Q: The target is a pectinesterase inhibitor domain-containing protein from Linum tenue, a plant in the flax genus. Its sequence: MEDLVGVSMKLTARNATRIVKRISRMLITRGAAMDPYCRHALGDCLELYADAKGELNDAAKDVFEYRDCFKANVEVSAAMDSASTCEDGFRERRYRSGHPLAVENEVFFRLTAVLLSFINMLHYN
The starting binder is an antibody Fv, heavy variable domain (H:) and light variable domain (L:), numbered sequentially along each chain: VH: QVQLQQSGAELMKPGASVKISCKATGYTSRRNTIEWVKQRPGHGLEWIGEILPNFDIIHYNEKFKGKATFTADKSSNTAYMQLSSLTSEDSAVYYCARNDNKDLSSKFYWGQGTSVTVSS VL: DIKMTQSPSSMYASLGERVTITCKASQDIENFLNWFQQKPGKSPKTLIYRTTNLMDGVPSRFSGSGSGQDYSLTISSLEYEDMGIYYCLQYFKLPYTFGSGTKLEIK

Computed backbone of the complex, before any changes:
């Protein structure tokens, strides 16, 4: 079980890192042509996924160094909320389809859900 | 209660370069953008560009590309603007402003300004 | 670039008078407009953000209105401390652009 948690954390953290880089690249290369709604929503998501990277790093320490699966669960849940909050930001600005992070948000949400499941299995065992 | 403190006035010769600092003191957030603005006597305000220091995202007004260069030192909460190849047209007061990019607001919190004078 | 046409360029008004300053954008800027006040020898001070919202500490006699391309700053009853130069700024698209300014003087 610890091996599955470790692989899942690594994959999830790498995915968050790729999302941060993708958002940064979009803002650098296309930011001048974006409307403020898109620039602002991407900026919110940039901060959320940067926070998620930190939360996943802390969760890894809490599982493997401190043996605290409850604290790790809280931290991964907070990271998961980054995807939901990012998605909600685009909905509030009436981007219904074709917004630039819809796929990234869905994938990250699913990765954190799987990670939470593995942490819960480790805790009860 | 973030305050911006800019470096002091500069007297410069044509062709030189100058580097203006803008230090934030107090609480800052990861989302803060530093805006740079030029004001010549009788010419109003002109946006030079912006830097988001924590992510190294920079936008220049095309008019100032090659003239202005933005950098930042996150450890000291200080942003910098370098002006190169100075001419008399670069004589102005230069402002930095903190822009809180939350909730689609663009609340500018202004530094005190830095006067640059380029002699002939 | 979005051009901001600010009017008037200067004006004289009496204490207690209602004052209106306008900015017209060269295209729809969807209310992404700020108003600033600059007193002689001082930095600009943000008065209003996103067309209608007062910054903390700004007197309630200041108000902003507008939509599309047409925006206004109103001072309901002019006070002596309101002398200075007023600027609008659009932040709908980069580069951000300011209006040319309105110098407000008291008779």
């Amino acid at each position: 079980m610890e091996d599955l948690v470790g692989v899942s954390m690594k994959l999830t953290a790498r995915n968050a890192t790729r999302i941060v880089k993708r958002i940064s690249r979009m803002l650098i290369t296309r930011g001048a042509a974006m409307d403020p709604y898109c620039r602002h929503a991407l900026g919110d998501c940039l901060e959320l996924y940067a926070d998620a990277k930190g939360e996943l790093n802390d969760a890894a320490k809490d599982v493997f160094e401190y043996r605290d699966c409850f604290k790790a669960n809280v931290e991964v849940s907070a990271a998961m909320d980054s995807a939901s909050t990012c998605e909600d930001g685009f909905r509030e600005r009436r981007y219904r389809s074709g917004h630039p992070l819809a796929v990234e948000n869905e994938v990250f949400f699913r990765l954190t859900a799987v990670l939470l499941s593995f942490i819960n299995m480790l805790h009860y065992n | 209660q973030v305050q911006l403190q800019q470096s002091g006035a500069e007297l410069m010769k044509p062709g030189a370069s100058v580097k203006i600092s803008c230090k934030a003191t107090g609480y800052t957030s990861r989302r803060n953008t530093i805006e740079w603005v030029k004001q010549r006597p009788g010419h109003g305000l002109e946006w030079i560009g912006e830097i988001l220091p924590n992510f190294d995202i920079i936008h220049y007004n095309e008019k100032f590309k090659g003239k202005a260069t933005f950098t930042a030192d996150k450890s000291s909460n200080t942003a910098y603007m370098q002006l190169s190849s100075l001419t008399s047209e670069d004589s102005a007061v230069y402002y930095c402003a903190r822009n809180d990019n939350k909730d689609l607001s663009s609340k500018f919190y202004w530094g005190q300004g830095t006067s640059v004078t380029v002699s002939s | 670039d979005i051009k901001m046409t600010q009017s008037p360029s200067s004006m004289y008004a009496s204490l207690g008078e209602r004052v209106t300053i306008t900015c017209k954008a060269s295209q729809d800027i969807e209310n992404f407009l700020n108003w600033f006040q600059q007193k002689p020898g001082k930095s600009p001070k943000t008065l209003i953000y996103r067309t209608t919202n007062l910054m903390d500490g700004v007197p309630s006699r200041f108000s902003g209105s507008g939509s599309g391309q047409d925006y206004s700053l109103t001072i309901s009853s002019l006070e002596y401390e309101d002398m200075g130069i007023y600027y609008c700024l659009q932040y709908f698209k980069l580069p951000y652009t300011f209006g040319s300014g309105t110098k407000l003087e008291i008779k």
Where do the two meet?

A: Everything here, structures and outcomes alike, is computed; no assay stands behind any of it. In the model the antibody lies across a mostly helical surface of the target, which offers three kinds of chemistry. One is greasy: L27, I28, A32, L46 and A50. One is acidic: D44, E47 and D51. The third is a mixed patch of P36, Y37, R39 and H40.

The heavy chain covers the first two. From CDR-H1, H:R30 forms a salt bridge with D51 and H:R31 forms one with D44. From CDR-H2, H:F55 rests on L46 and A50, H:I57 sits against L27 and I28, and the H:H59 side chain hydrogen-bonds to the backbone of L27. In CDR-H3, H:L104 nestles among P36, Y37 and H40, while the backbones of H:N101, H:D103 and H:L104 hydrogen-bond to H40. The light chain adds L:F32 on P36 and Y37, L:F92 on P36, L:L94 on A32, and backbone hydrogen bonds from L:Y91 and L:F92 to R39.

Q: Take the first variant, H:K102P in CDR-H3. What happens when a flexible, charged lysine becomes a rigid, uncharged proline?

A: The modelled interaction holds level, and the parent is unchanged. In the parent, H:K102 makes only slight contact with H40; P102 makes no lasting contact at all. Elsewhere, the side chain of H:R31 picks up a hydrogen bond to the backbone of H40, and L:R50 gains one to Y37. A likely reason for the level result is that this lysine has little to lose in this pose.

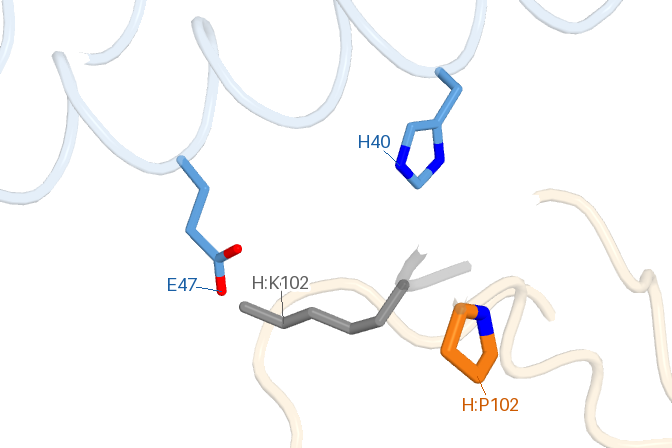
Close-up of H:K102P with the old side chain in gray, the new one in orange, and target residues H40 and E47 in blue. Only one of the repeated predictions is pictured each time, with dashes for its possible hydrogen bonds; the discussion ignores those that don't recur across predictions.

Q: Next is L:Y96H, in CDR-L3. How does histidine compare with tyrosine there?

A: There is no real change in the prediction, so the parent stays. L:Y96 only grazes R39, and H96 loses even that. The side chain seems to sit at the margin of the interface, where its identity matters little.

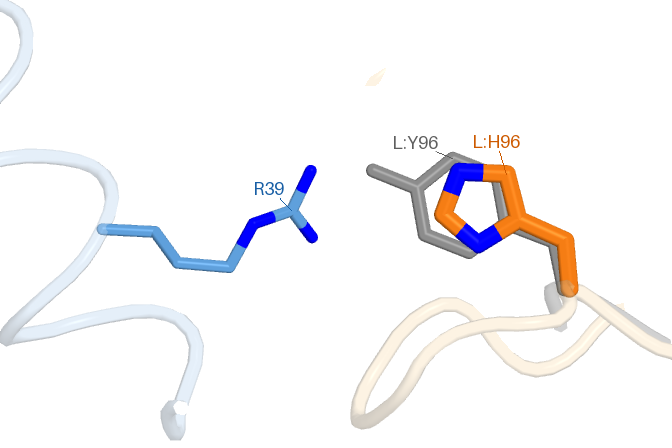
Close-up of L:Y96H with target residue R39.

Q: And H:L104G, which strips a CDR-H3 leucine down to glycine?

A: It brings a large predicted loss, and the parent is kept. H:L104 fills the space among P36, Y37 and H40, and its backbone hydrogen-bonds to H40. With G104 the model no longer settles on a trustworthy arrangement, so there are no new contacts to interpret. The probable cause is the loss of the greasy side chain, since glycine has nothing to put in its place.

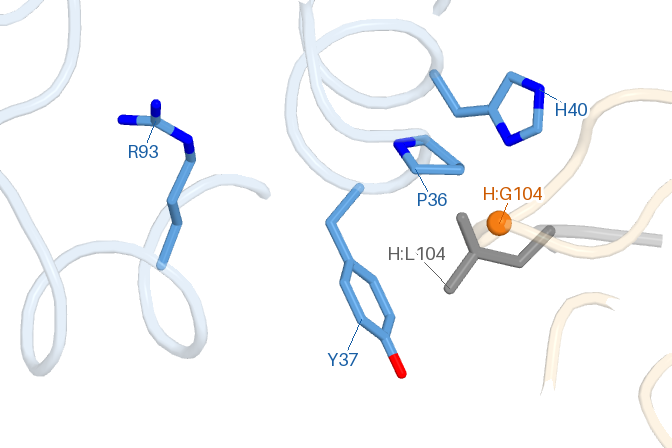
Close-up of H:L104G with target residues P36, Y37, H40 and R93.

Q: H:R31G removes a CDR-H1 arginine that faces the acidic residues. What does the model make of it?

A: Overall it comes out even, and the parent is retained. H:R31 lies against G43, D44 and E47 and has its salt bridge with D44; G31 merely brushes E47. The antibody also shifts on the target. That costs the H:R30 salt bridge with D51, the H:H59 bond to L27 and the H:N101 backbone bond to H40. In exchange, H:F55 reaches V20, H:I57 reaches S24 and L:F32 reaches H40. The new nonpolar contacts may offset the lost charge pairs, though a contact list can't prove that balance.

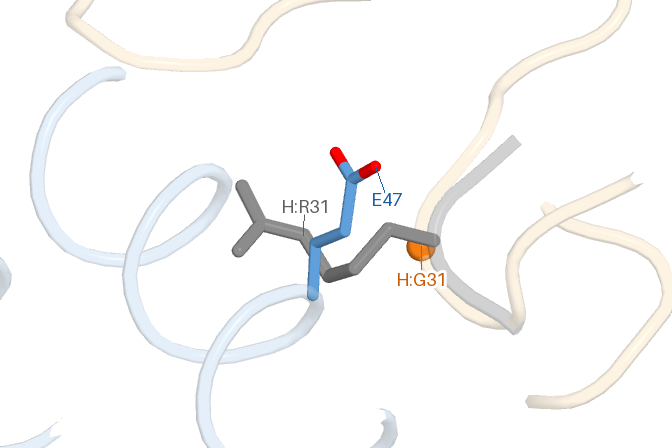
Close-up of H:R31G, with the old binder laid onto the new pose, and target residue E47.

Q: What about L:L94I in CDR-L3, one greasy side chain for another of the same size?

A: The prediction barely moves, and the parent carries on as it was. Both L94 and I94 sit on A32. The L:Y91 backbone hydrogen bond to R39 disappears, with no clear cost. Similar size and greasiness probably explain the similar result.

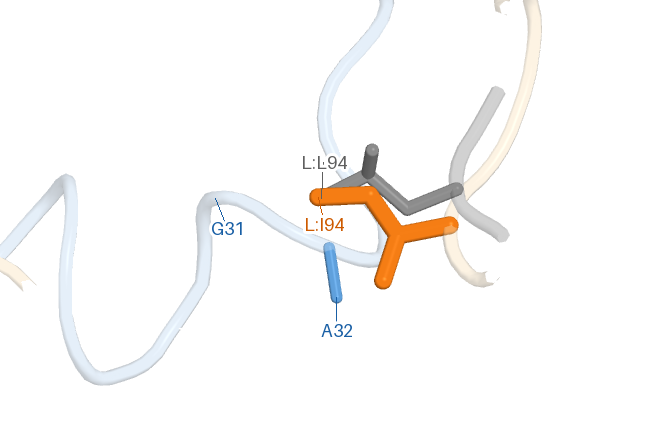
Close-up of L:L94I with target residues G31 and A32.

Q: H:N101Q lengthens a CDR-H3 side chain by one carbon and keeps its amide. Does that register?

A: Yes, as a predicted gain, and H:N101Q is carried forward into a new parent. The local contacts don't explain it well. The H:N101 backbone bond to H40 is gone, and Q101 lies only loosely near H40 and D44. H:R31 no longer rests on D44, L:Y91 loses its backbone bond to R39, and H:D103 comes close to D44, which has the same negative charge. On the credit side, H:F55 now touches V20 and H:I57 touches S24. The longer side chain may allow a slightly better fit of the whole antibody, but that is a tentative reading.

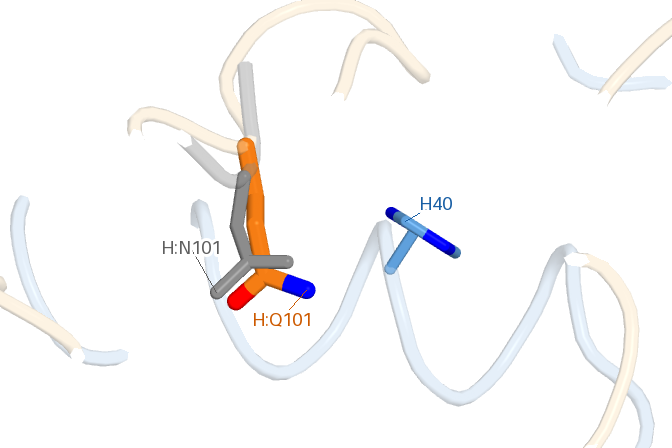
Close-up of H:N101Q with target residue H40.

Q: With Q101 in place, H:I57L comes up in CDR-H2. Isoleucine and leucine have the same atoms, so does the branching matter?

A: It appears to: the modelled interface deteriorates, and the parent stands. L57 touches the same S24, L27 and I28 as I57 did. Further away, L:E30 loses its hydrogen bond to Y37 and its packing there, while the like-charge approach of H:D103 to D44 is relieved. Since the local partners are the same, the shape of the side chain is the likeliest difference.

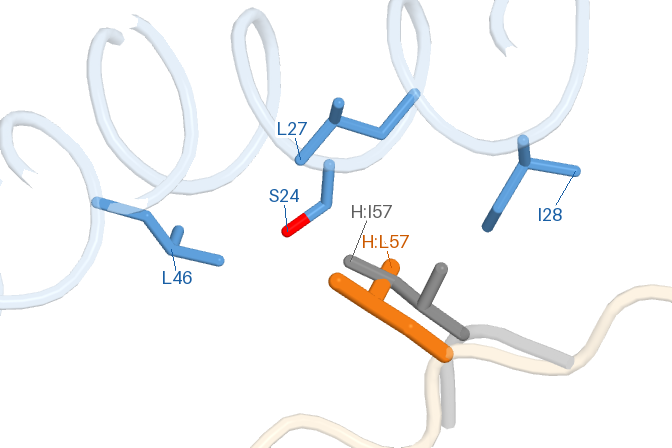
Close-up of H:I57L with target residues S24, L27, I28 and L46.

Q: L:F92M, in CDR-L3, trades an aromatic ring for a flexible, still greasy chain. How does that fare?

A: This one is a predicted loss, so the parent is unchanged. M92 still rests on P36, but its backbone bond to R39 is missing. H:F55 lets go of V20 and L:E30 loses its hydrogen bond to Y37. There are gains too: H:R31 bonds to H40 and rests on D44 again, and the H:Q101 backbone bonds to H40. They evidently don't make up the difference. A flat ring may simply suit proline better than a floppy chain.

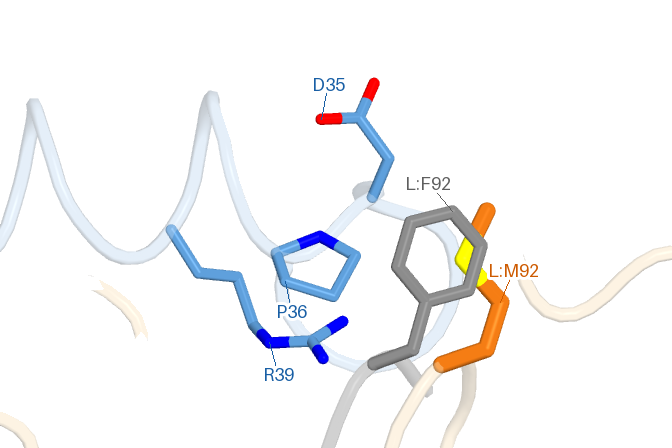
Close-up of L:F92M with target residues D35, P36 and R39.

Q: H:S29I puts a bulky greasy side chain where CDR-H1 has a small polar one. What follows?

A: The modelled interaction gets much weaker, and the parent remains. H:S29 has only a light touch on E47. With I29 the predicted complex loses its definition, so no replacement contacts can be read. A larger, nonpolar group beside an acidic residue is a plausible culprit.

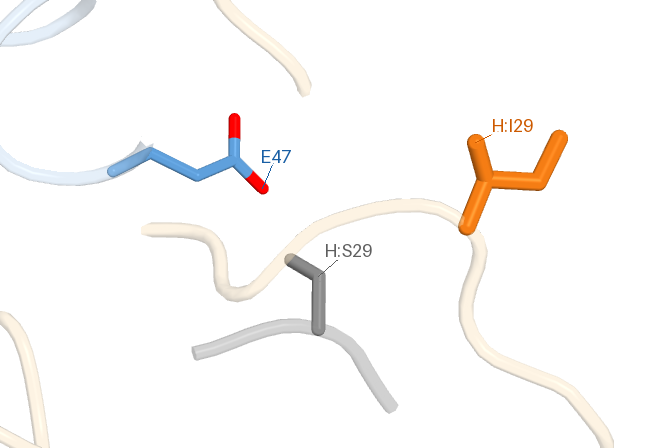
Close-up of H:S29I, with the variant laid onto the earlier design's pose, and target residue E47.

Q: H:K102 returns, this time as H:K102N. Is the position as indifferent as before?

A: No. The variant is predicted to be weaker, and the parent keeps its lysine. In this parent H:K102 forms a salt bridge with E47, which the starting design lacked. N102 has no charge to offer and only skims H40. The H:Q101 backbone gains a bond to H40, but H:R30 leaves A50, H:F55 leaves V20 and H:I57 leaves S24. Losing the positive charge opposite E47 is the simplest explanation.

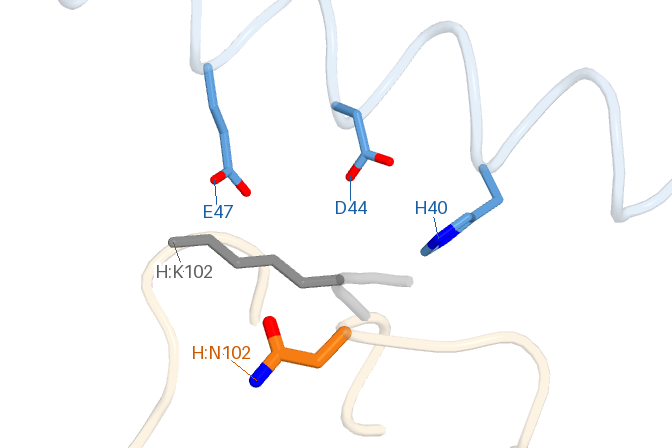
Close-up of H:K102N with target residues H40, D44 and E47.

Q: Then H:I57T, which keeps the branching of isoleucine but brings in a hydroxyl?

A: The predicted loss is large, and I57 stays in the parent. I57 sits against S24, L27 and I28; with T57 the model finds no pose it can stand behind. Threonine is smaller and more polar, a poor match for a greasy spot.

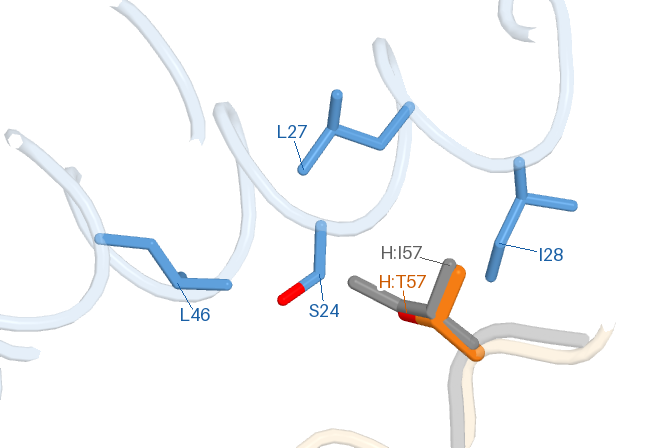
Close-up of H:I57T with target residues S24, L27, I28 and L46.

Q: L:E30D, in CDR-L1, shortens an acid by one carbon. Does the charge still do its work?

A: The result is a near tie, so the parent carries on with E30. Both E30 and D30 hydrogen-bond to Y37 and lie against it. The shorter acid gives up a salt bridge with R94, while the L:Y91 backbone regains its bond to R39. Keeping the contact with Y37 may be what keeps the two level.

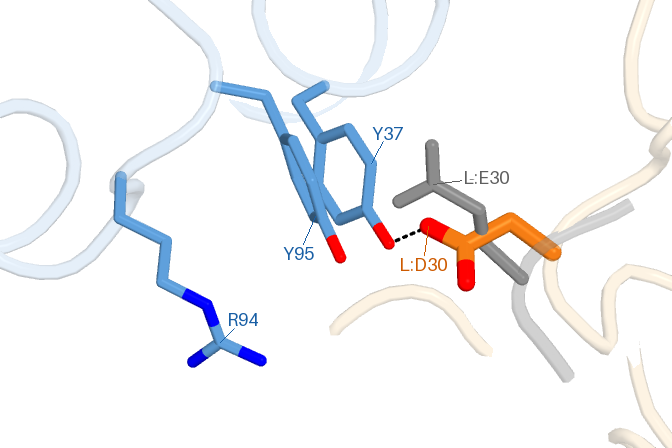
Close-up of L:E30D with target residues Y37, R94 and Y95.

Q: H:H59Y, in CDR-H2, swaps histidine for the larger tyrosine. What changes?

A: The modelled interface improves, and H:H59Y joins H:N101Q in the new parent. Y59 keeps the side-chain hydrogen bond to the backbone of L27 and adds packing on G31 and A32. H:I57 loses S24 and L:F32 loses H40, apparently minor costs. The larger aromatic side chain probably helps by covering more of the target while still offering a hydroxyl.

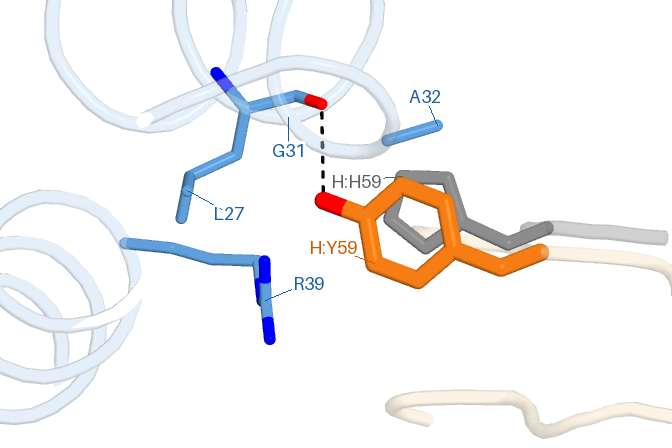
Close-up of H:H59Y with target residues L27, G31, A32 and R39.

Q: If tyrosine works at 59, what about H:I57Y, two positions away?

A: Here it brings a predicted loss, and the parent stays put. Y57 still reaches L27 and I28, but its neighbor H:Y59 loses both the bond to L27 and the packing on G31. L:E30 also stops packing on Y37. L:F32 gains P36, and the L:Y91 backbone gains R39, without rescuing the result. The extra bulk probably crowds this part of the interface.

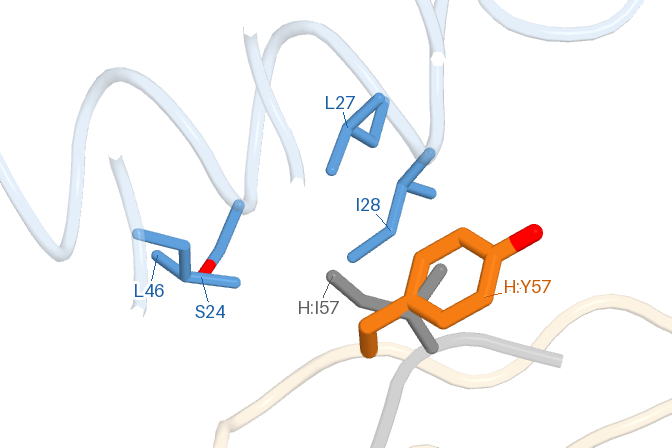
Close-up of H:I57Y with target residues S24, L27, I28 and L46.

Q: L:L94 is up again, now as L:L94F. Does a ring do more than isoleucine did?

A: It does: the model predicts a stronger interaction, and L:L94F enters the parent. The contact partners are the same before and after, A32 and R39, so the list alone doesn't account for the gain. A bigger, aromatic side chain could cover those two residues more fully, which isoleucine, no larger than leucine, could not.

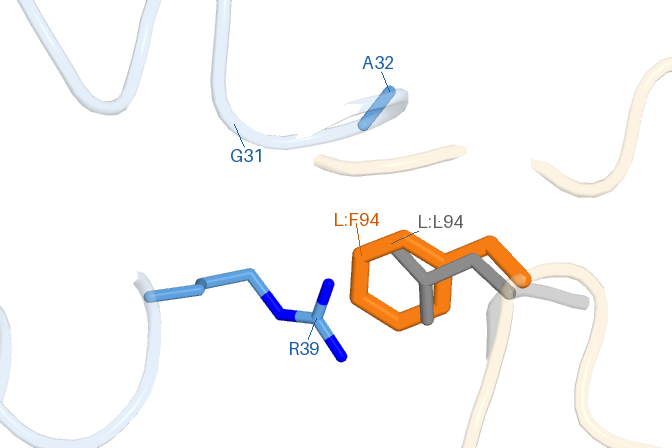
Close-up of L:L94F with target residues G31, A32 and R39.

Q: Last, L:F92N places a small polar side chain in CDR-L3. How does it compare?

A: The modelled interaction weakens, and F92 is kept. N92 drops the packing on P36, though its backbone now bonds to R39. L:F32 moves onto P36, but L:E30 loses its hydrogen bond to Y37 and comes close to D35, another negative charge. Asparagine is likely too small and polar to replace the ring.

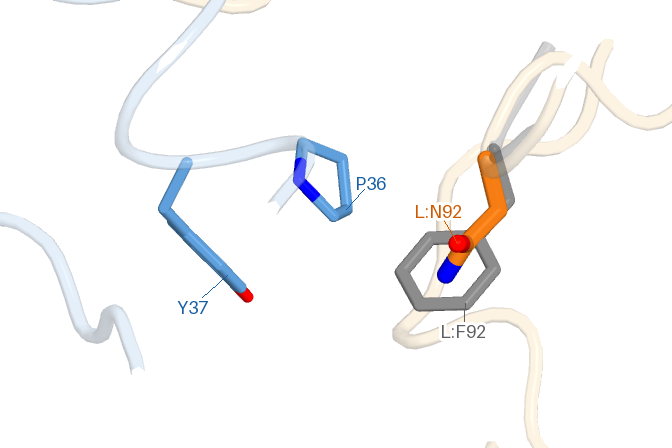
Close-up of L:F92N with target residues P36 and Y37.

Q: So which design finishes on top?

A: The one carrying H:N101Q, H:H59Y and L:L94F. Its predicted advantage over the starting design is large, and its modelled pose is confident. The full sequence: VH: QVQLQQSGAELMKPGASVKISCKATGYTSRRNTIEWVKQRPGHGLEWIGEILPNFDIIYYNEKFKGKATFTADKSSNTAYMQLSSLTSEDSAVYYCARNDQKDLSSKFYWGQGTSVTVSS VL: DIKMTQSPSSMYASLGERVTITCKASQDIENFLNWFQQKPGKSPKTLIYRTTNLMDGVPSRFSGSGSGQDYSLTISSLEYEDMGIYYCLQYFKFPYTFGSGTKLEIK

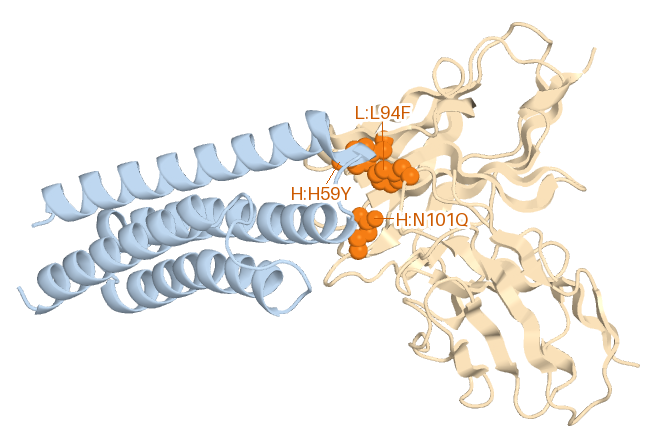
The whole final complex, with the target in pale blue, the binder in pale orange, and the side chains that differ from the start shown as orange spheres.

Q: What, then, does this target want from a binder?

A: The predictions favor matching each patch with its own chemistry.

Against the greasy patch, H:57 needs isoleucine: leucine, tyrosine and threonine all lose, so greasiness, size and shape all seem to count. H:59 favors tyrosine over histidine, and H:F55 covers L46 and A50, though no edit tests it.

Around P36, Y37 and H40, H:104 needs a real greasy side chain; glycine is the only alternative tried, and it fails badly. L:92 favors phenylalanine over both methionine and asparagine. L:94, over A32 and R39, accepts leucine or isoleucine but does better with phenylalanine. L:30 works with either acid near Y37.

Facing D44, E47 and D51, positive charge makes sense, with caveats. H:R30 and H:R31 form salt bridges in the final model, yet glycine at H:31 cost nothing overall in the starting design. H:K102 matters once it pairs with E47: proline was harmless before that pairing, asparagine harmful after it. H:101 favors glutamine over asparagine, for reasons the contacts leave unclear.

What to avoid: bulky greasy groups at H:29, polar or oversized ones at H:57, and anything that empties H:104. Extra negative charge near D44 also looks unwise on general grounds, though H:D103 sits there in the final model and also pairs with R93. L:96 seems free to vary, at least between tyrosine and histidine.